Biochemist: The target is a cold shock domain-containing protein from Pedobacter: MRTGIILSFNKSAGVGIIKDSNNQHIRFYRDDSKKIPAVGETVSFEIVFRNKNLVASNLKAFKLESSNENS

The starting nanobody, numbered sequentially along its chain, is: QVQLVESGGGLVQAGGSLRLSCAASGLTVSTNDNGWFRQAPGKEREFVAAITWGGITYYADSVKGRFTISRDNSKNTQYLQMNSLKPEDTAVYYCAAWRASGGVVFGPIDYWGQGTQVTVSS

Here is the predicted structure of the unmutated complex.
């Protein structure tokens, strides 16, 4: 599991940028997450190979208060 | 002309280890991003691991903690150390190289190797 912060999201193009824990910018697309957390929020994500590109996928809001409540 | 040549594949028992090598010519490993991908029969090629030109590593969740990507710039070669191998790791493994552009670490893949078979028997 990797974490990062959403830096931007272009709604019309359906593409955004995450700054990961290494301060690297990684691209993601809307279809990789059913709900895009707000710019500035911390997310967990995966790296996948899609359409000849490496992208962030499966974005989920990262919650610190408890992982055991979600089931 | 750019050439990436994989070696080190083979047959190994589950739980075993292999080290793959990818020797590059016509490009410099230290000024490119490098990575490994794999493709099992009937499946799409999938990401395994990457090392950026600055040395930052990324792994697919399915291999994290078991595989380690590295490079030796003096030999112009990248490596994939694969430990705790499972039958599900059976695939043709491809090394790849690319240059990031547009301010992001990942872009389209520019170069591929020919592939090396890894077979993990149970």
């Amino acid at each position: 599991m990797r974490t990062g912060i959403i830096l931007s999201f272009n709604k019309s193009a359906g593409v955004g940028i995450i700054k990961d824990s290494n301060n690297q910018h990684i691209r993601f697309y809307r279809d990789d997450s059913k709900k895009i957390p707000a710019v500035g929020e911390t997310v967990s994500f995966e790296i996948v190979f899609r359409n000849k590109n490496l992208v962030a996928s499966n974005l989920k809001a990262f919650k610190l208060e408890s992982s055991n409540e979600n089931s | 002309q750019v050439q990436l040549v994989e070696s080190g594949g083979g047959l190994v028992q589950a739980g075993g280890s292999l080290r793959l090598s990818c020797a590059a010519s016509g490009l410099t490993v230290s000024t490119n991003d490098n990575g490994w991908f794999r493709q099992a029969p009937g499946k799409e090629r999938e990401f395994v691991a990457a090392i950026t030109w600055g040395g930052i590593t990324y792994y697919a969740d399915s291999v994290k903690g078991r595989f380690t990507i590295s490079r030796d710039n003096s030999k112009n070669t990248q490596y994939l150390q694969m430990n705790s191998l499972k039958p599900e790791d059976t695939a043709v493994y491809y090394c790849a190289a690319w240059r990031a552009s547009g301010g992001v670490v990942f872009g389209p893949i520019d170069y591929w190797g020919q592939g090396t078979q890894v077979t993990v028997s149970s």

Structural biologist: All structures and binding effects here are model predictions, so experiments might show something different.

Biochemist: The first mutant changes the binder's tyrosine 58 to isoleucine, glycine 103 to alanine and proline 108 to glutamate. What is the net effect on predicted binding?

Structural biologist: Tyr58, in CDR2, packs against the target's Arg2, Asp20 and Ile26 and hydrogen-bonds to Asp20. In CDR3, Gly103 grazes target His25, and Pro108 grazes Lys52 and Asn53. The prediction is a large net loss, with no reliable pose. Isoleucine cannot make tyrosine's hydrogen bond, which may contribute.

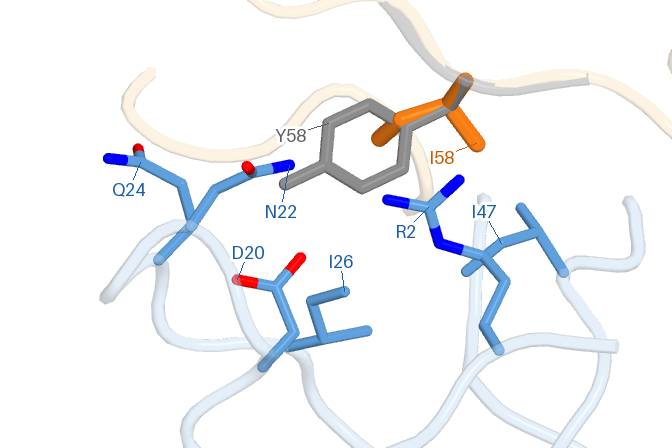
Tyrosine 58 to isoleucine, overlaid on the earlier pose near Arg2, Asp20 and Ile26, with the old side chain gray, the new one orange and target residues blue. Throughout, dashed lines are the polar contacts of just the one model drawn; the text follows the consensus of the predictions, so the two can differ.

Biochemist: Is the target predicted to be bound less tightly after threonine 57 to arginine, tyrosine 58 to methionine and glycine 107 to threonine?

Structural biologist: Besides Tyr58's contacts, Thr57 brushes target Arg2, and Gly107 brushes Lys52, Asn53 and Leu54. Yes, far less tightly in the prediction, and the placement is uncertain. Methionine lacks the hydroxyl, and Arg57 might repel the target's Arg2.

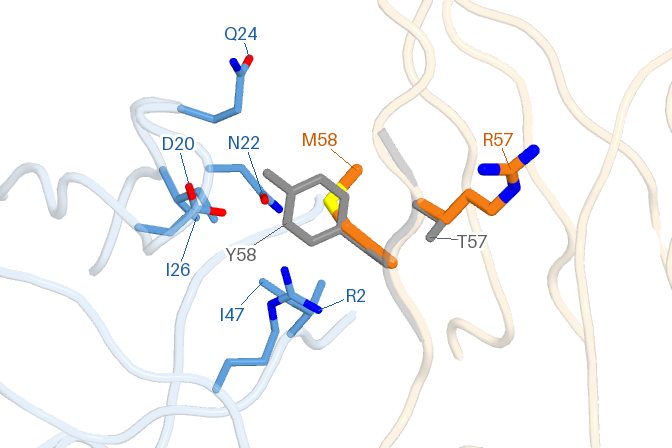
Tyrosine 58 to methionine and threonine 57 to arginine, overlaid on the earlier pose near Arg2 and Asp20.

Biochemist: Tell me what tyrosine 58 to isoleucine, phenylalanine 106 to threonine and proline 108 to methionine do to computed affinity.

Structural biologist: Phe106, in CDR3, rests on the target's hydrophobic Ile26, Ile47 and Leu54, while Tyr58 holds Asp20 and Pro108 skims Lys52 and Asn53. Predicted affinity drops sharply, without a dependable pose. Removing both aromatic rings probably leaves too little packing.

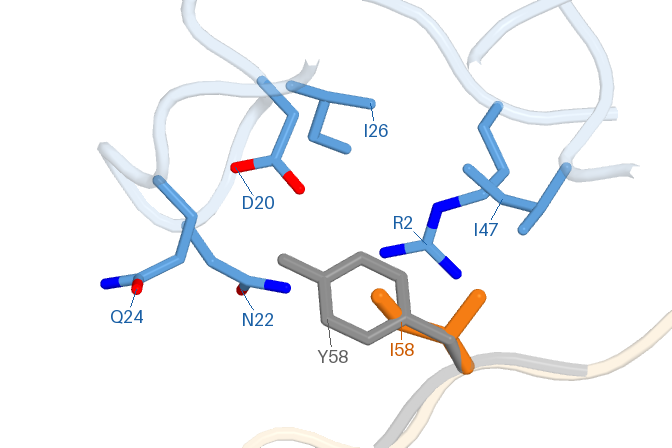
Tyrosine 58 to isoleucine, overlaid on the earlier pose near Asp20, Ile26 and Ile47.

Biochemist: With valine 104 to threonine, valine 105 to leucine and proline 108 to asparagine, are we expected to lose affinity?

Structural biologist: Val104 packs on target His25. Val105 packs on Gln24 and forms a backbone hydrogen bond with His25, and Pro108 is peripheral. Yes, predicted affinity falls. Thr104 only grazes Gln24 and His25, Leu105 packs on Ile26 without the backbone bond, and Asn108 stays peripheral. Valine's branched shape may help keep this stretch extended against the target strand.

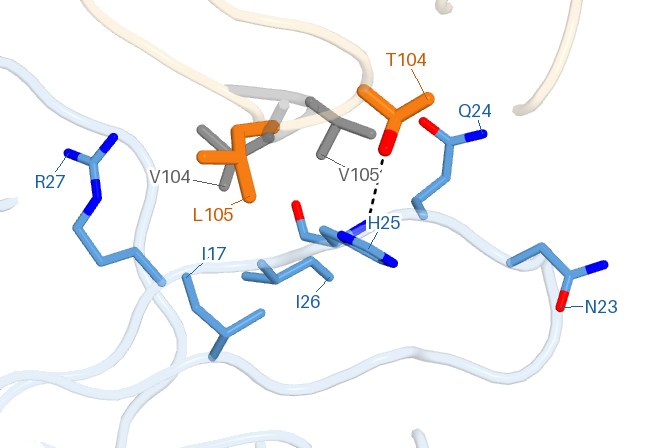
Valine 105 to leucine and valine 104 to threonine, beside Gln24, His25 and Ile26.

Biochemist: Do glycine 107 to serine, proline 108 to asparagine and isoleucine 109 to valine help or hurt?

Structural biologist: The first two lightly touch the target around Asn53, and Ile109 packs against its Phe49. The substitutions are predicted to hurt, and no trustworthy pose emerges. Valine may reach Phe49 less well, or the loop may need glycine's flexibility.

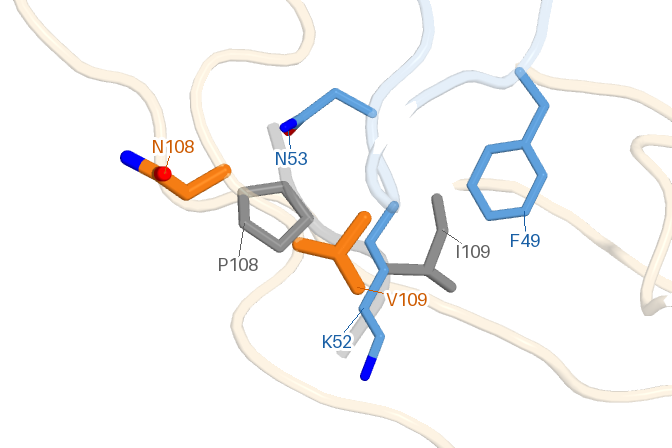
Isoleucine 109 to valine and proline 108 to asparagine, near Phe49, Lys52 and Asn53.

Biochemist: Is predicted binding diminished by threonine 57 to tyrosine, glycine 103 to isoleucine and phenylalanine 106 to histidine?

Structural biologist: Thr57 and Gly103 make glancing contacts, whereas Phe106 covers the target's hydrophobic patch. Yes, modelled binding is greatly diminished, with the pose unresolved. Polar histidine plausibly suits that patch poorly.

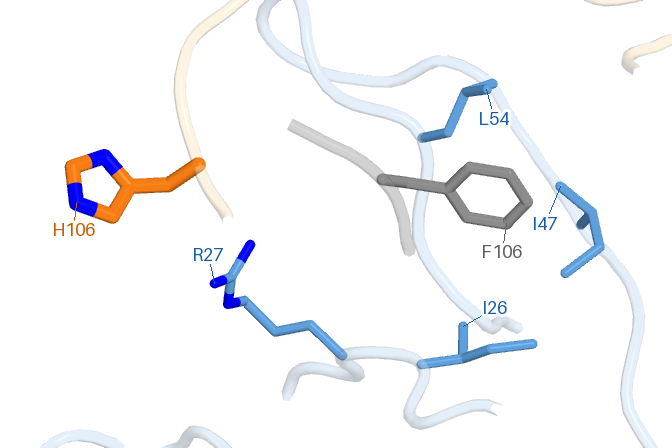
Phenylalanine 106 to histidine, overlaid on the earlier pose near Ile26, Ile47 and Leu54.

Biochemist: What is the net effect of threonine 52 to asparagine, valine 105 to leucine and proline 108 to glycine?

Structural biologist: Thr52, in CDR2, has no steady contact, Val105 pairs with target His25, and Pro108 skims Lys52 and Asn53. A large net loss is computed, with no convincing placement. Leucine may again disturb the pairing, and glycine may loosen the loop.

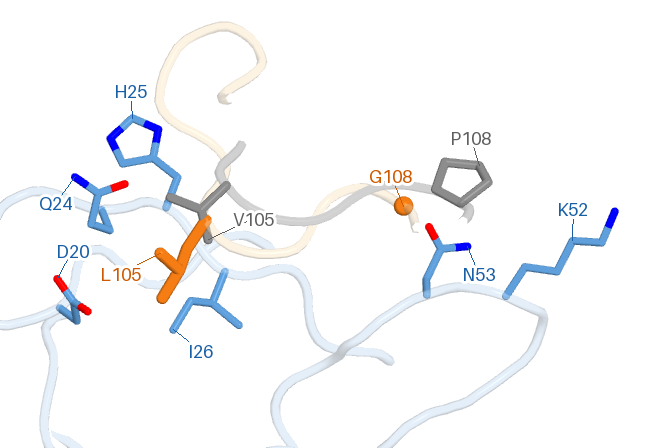
Valine 105 to leucine and proline 108 to glycine, with Gln24, His25, Lys52 and Asn53.

Biochemist: Is the target expected to be bound less tightly after tryptophan 53 to arginine, glycine 54 to serine and serine 101 to arginine?

Structural biologist: None of these CDR2 and CDR3 residues touches it consistently. No, it is predicted to be bound more tightly, and this mutant replaces the starting design as the incumbent. The new residues make no steady contacts either, so the gain is unexplained.

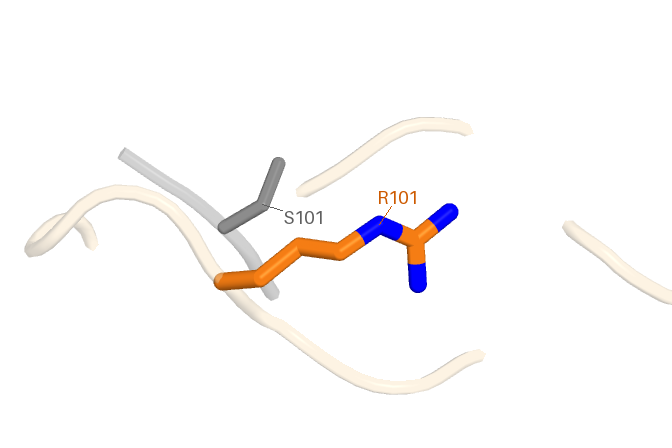
Serine 101 to arginine, with no target residue close enough to draw.

Biochemist: What do tryptophan 98 to tyrosine, phenylalanine 106 to tyrosine and glycine 107 to arginine do to modelled affinity?

Structural biologist: Trp98, in CDR3, joins Phe106 on target Leu54, and Gly107 brushes Asn53. The substitutions lower predicted affinity steeply, leaving no reliable pose. A smaller ring at 98, a hydroxyl in the hydrophobic patch or bulk at 107 could each be responsible.

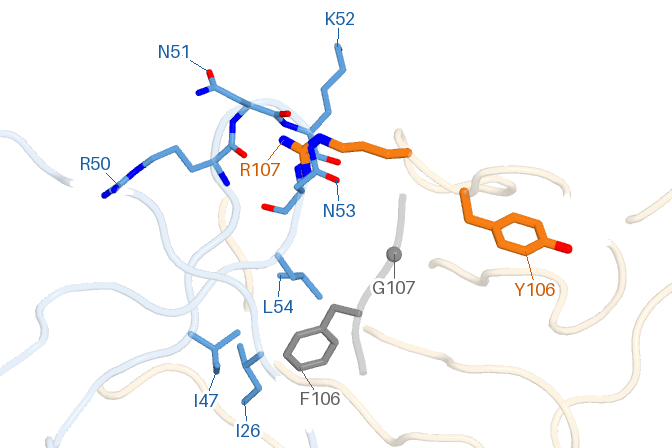
Phenylalanine 106 to tyrosine and glycine 107 to arginine, overlaid on the earlier pose near Ile47, Asn53 and Leu54.

Biochemist: With tyrosine 58 to glutamine, glycine 103 to histidine and isoleucine 109 to methionine, do we lose predicted affinity?

Structural biologist: In the incumbent, Tyr58 packs on target Arg2 and Ile47 and bonds to Asp20, Gly103 grazes His25, and Ile109 lies on Phe49. Yes, computed affinity falls. The pose shifts, and Gln58 keeps only Ile47. His103 packs on His25 and bonds to its backbone, Met109 trades Phe49 for a backbone bond with Lys52, and the binder's Thr52 and Ser54 hydrogen-bond to Gln24. However, the binder's Phe47 leaves target Ile47, and Phe106 leaves Ile26 and Ile47. The new hydrogen bonds apparently cannot repay the lost packing.

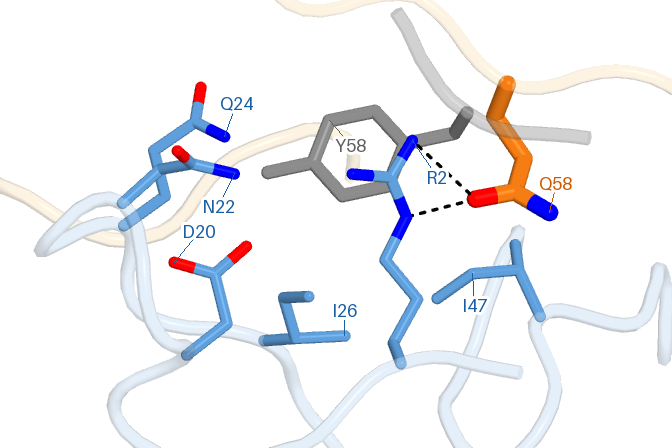
Tyrosine 58 to glutamine, near Arg2, Asp20 and Ile47.

Biochemist: Do tyrosine 58 to phenylalanine, tryptophan 98 to lysine and glycine 107 to phenylalanine help or hurt?

Structural biologist: Tyr58 bonds to target Asp20, Trp98 covers Leu54 and Gly107 skims Asn53. The substitutions hurt badly in the prediction, and the pose is uncertain. Phenylalanine removes only Tyr58's hydroxyl, but with a charge introduced beside Leu54 and a ring at 107, we cannot isolate that cost.

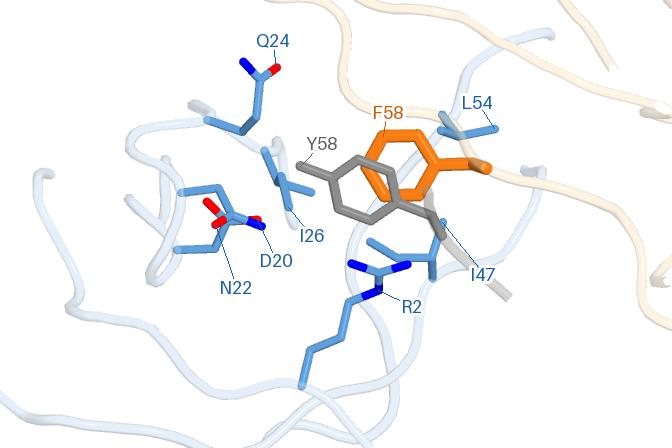
Tyrosine 58 to phenylalanine, near Arg2, Asp20 and Ile47.

Biochemist: Is computed binding diminished by valine 104 to glutamate, valine 105 to isoleucine and isoleucine 109 to glycine?

Structural biologist: Val104 now packs on target His25 and Arg27. Val105 packs on Gln24 and Ile26 and pairs with His25, while Ile109 meets Phe49. Yes, predicted binding is much diminished, with no settled pose. Glycine offers Phe49 no side chain, which may outweigh any attraction between Glu104 and Arg27.

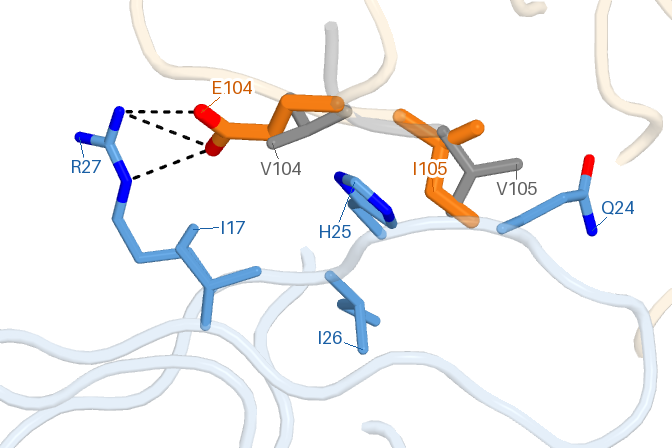
Valine 105 to isoleucine and valine 104 to glutamate, beside His25, Ile26 and Arg27.

Biochemist: What is the net effect of tyrosine 58 to lysine, phenylalanine 106 to methionine and proline 108 to alanine?

Structural biologist: Both aromatics pack on target Ile47, among their other contacts, and Pro108 grazes Lys52 and Asn53. A large net loss is expected, without a credible pose. Flexible chains probably replace the rings poorly, even though lysine could in principle pair with Asp20.

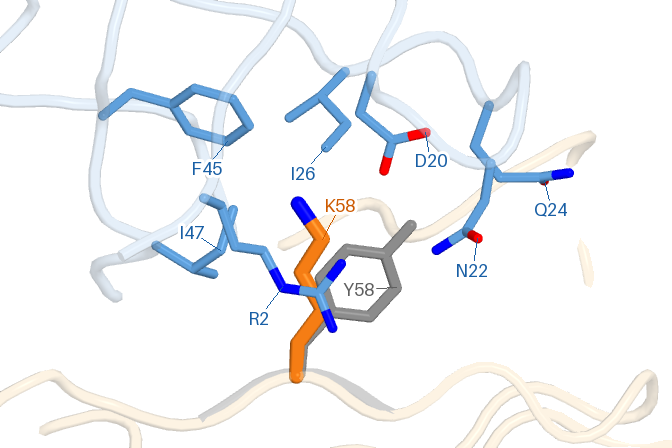
Tyrosine 58 to lysine, overlaid on the earlier pose near Arg2, Asp20 and Ile47.

Biochemist: Is the target predicted to be bound less tightly after aspartate 33 to asparagine?

Structural biologist: Asp33, in CDR1, has no steady target contact. No, predicted binding is tighter, and this becomes the incumbent. Asn33 makes no steady contact either, and Val105 loses its packing on Ile26. This substitution alone earns the credit, perhaps by removing a charge, but the contacts do not show why.

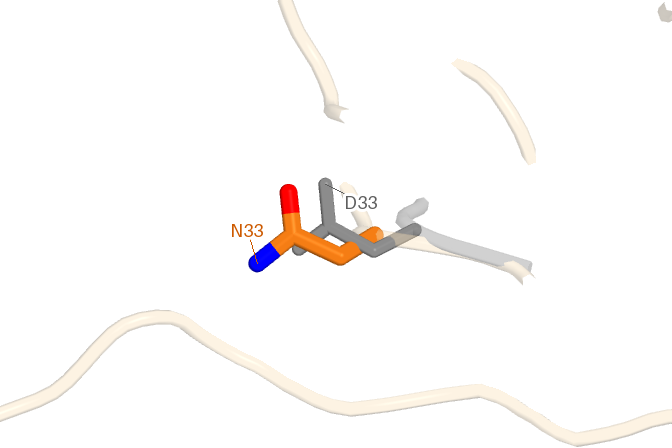
Aspartate 33 to asparagine, with no target residue close enough to draw.

Biochemist: What do valine 105 to leucine, proline 108 to serine and isoleucine 109 to serine do to predicted affinity?

Structural biologist: Val105 pairs with target His25, Pro108 remains peripheral, and Ile109 now packs on both Phe49 and Leu54. The substitutions lower modelled affinity greatly, and the placement is unreliable. Serine is probably too small and polar for those hydrophobic partners, and Leu105 is again suspect.

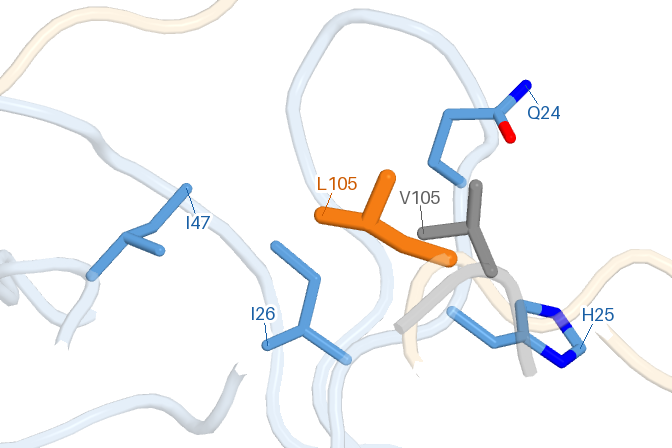
Valine 105 to leucine, beside Gln24, His25 and Ile26.

Biochemist: With valine 29 to isoleucine, alanine 100 to glutamate and proline 108 to alanine, are we expected to lose affinity?

Structural biologist: Val29 in CDR1 and Ala100 in CDR3 lack steady contacts, and Pro108 grazes target Lys52 and Asn53. No, we gain predicted affinity, and this becomes the incumbent. Ile29 and Glu100 still lack steady contacts, but Ala108 makes a backbone hydrogen bond to Asn53, and Thr57 gains one to Arg2. Replacing proline frees a backbone NH, which may help. Yet other replacements here, and alanine itself, appear in losing mutants, so the accompanying substitutions evidently matter.

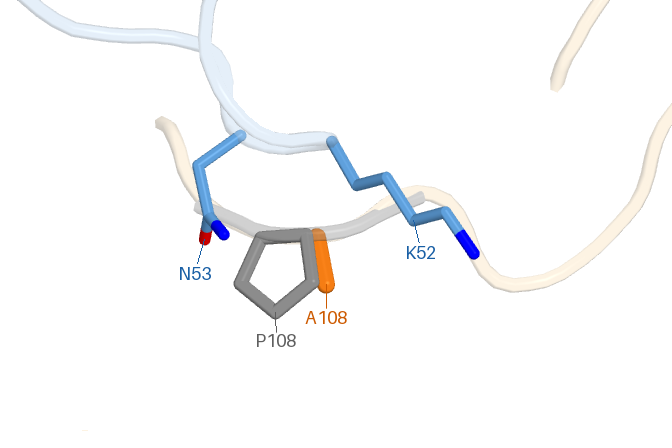
Proline 108 to alanine, near Lys52 and Asn53.

Biochemist: Which design is best overall?

Structural biologist: This incumbent is predicted to bind far better than the start, with moderate confidence in its interface. It carries Ile29, Asn33, Arg53, Ser54, Glu100, Arg101 and Ala108: QVQLVESGGGLVQAGGSLRLSCAASGLTISTNNNGWFRQAPGKEREFVAAITRSGITYYADSVKGRFTISRDNSKNTQYLQMNSLKPEDTAVYYCAAWRERGGVVFGAIDYWGQGTQVTVSS

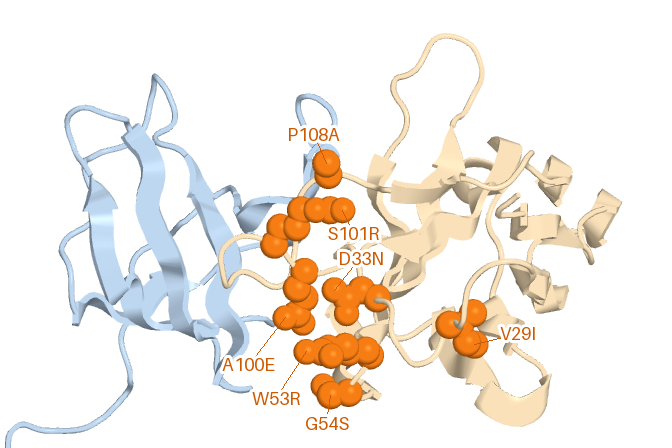
The final complex, with the target pale blue, the binder pale orange and side chains that differ from the start as orange spheres.

Biochemist: What does this target want from a binder?

Structural biologist: The predictions favor hydrophobic cover for its Ile26, Ile47, Phe49 and Leu54, supplied by the binder's Trp98, Phe106 and Ile109 and by framework Phe37, Phe47 and Trp112. They favor tyrosine at 58, with a ring to pack on target Arg2 and a hydroxyl for Asp20. Valines at 104 and 105 suit the strand around target His25, while Gly107 and Ala108 make backbone hydrogen bonds to Leu54 and Asn53.

They disfavor shrinking the hydrophobic anchors or making them polar, putting leucine at 105 and adding bulk at 107, although each of these comes only alongside other substitutions. The predicted gains come from keeping that core and changing residues at or beyond its edge.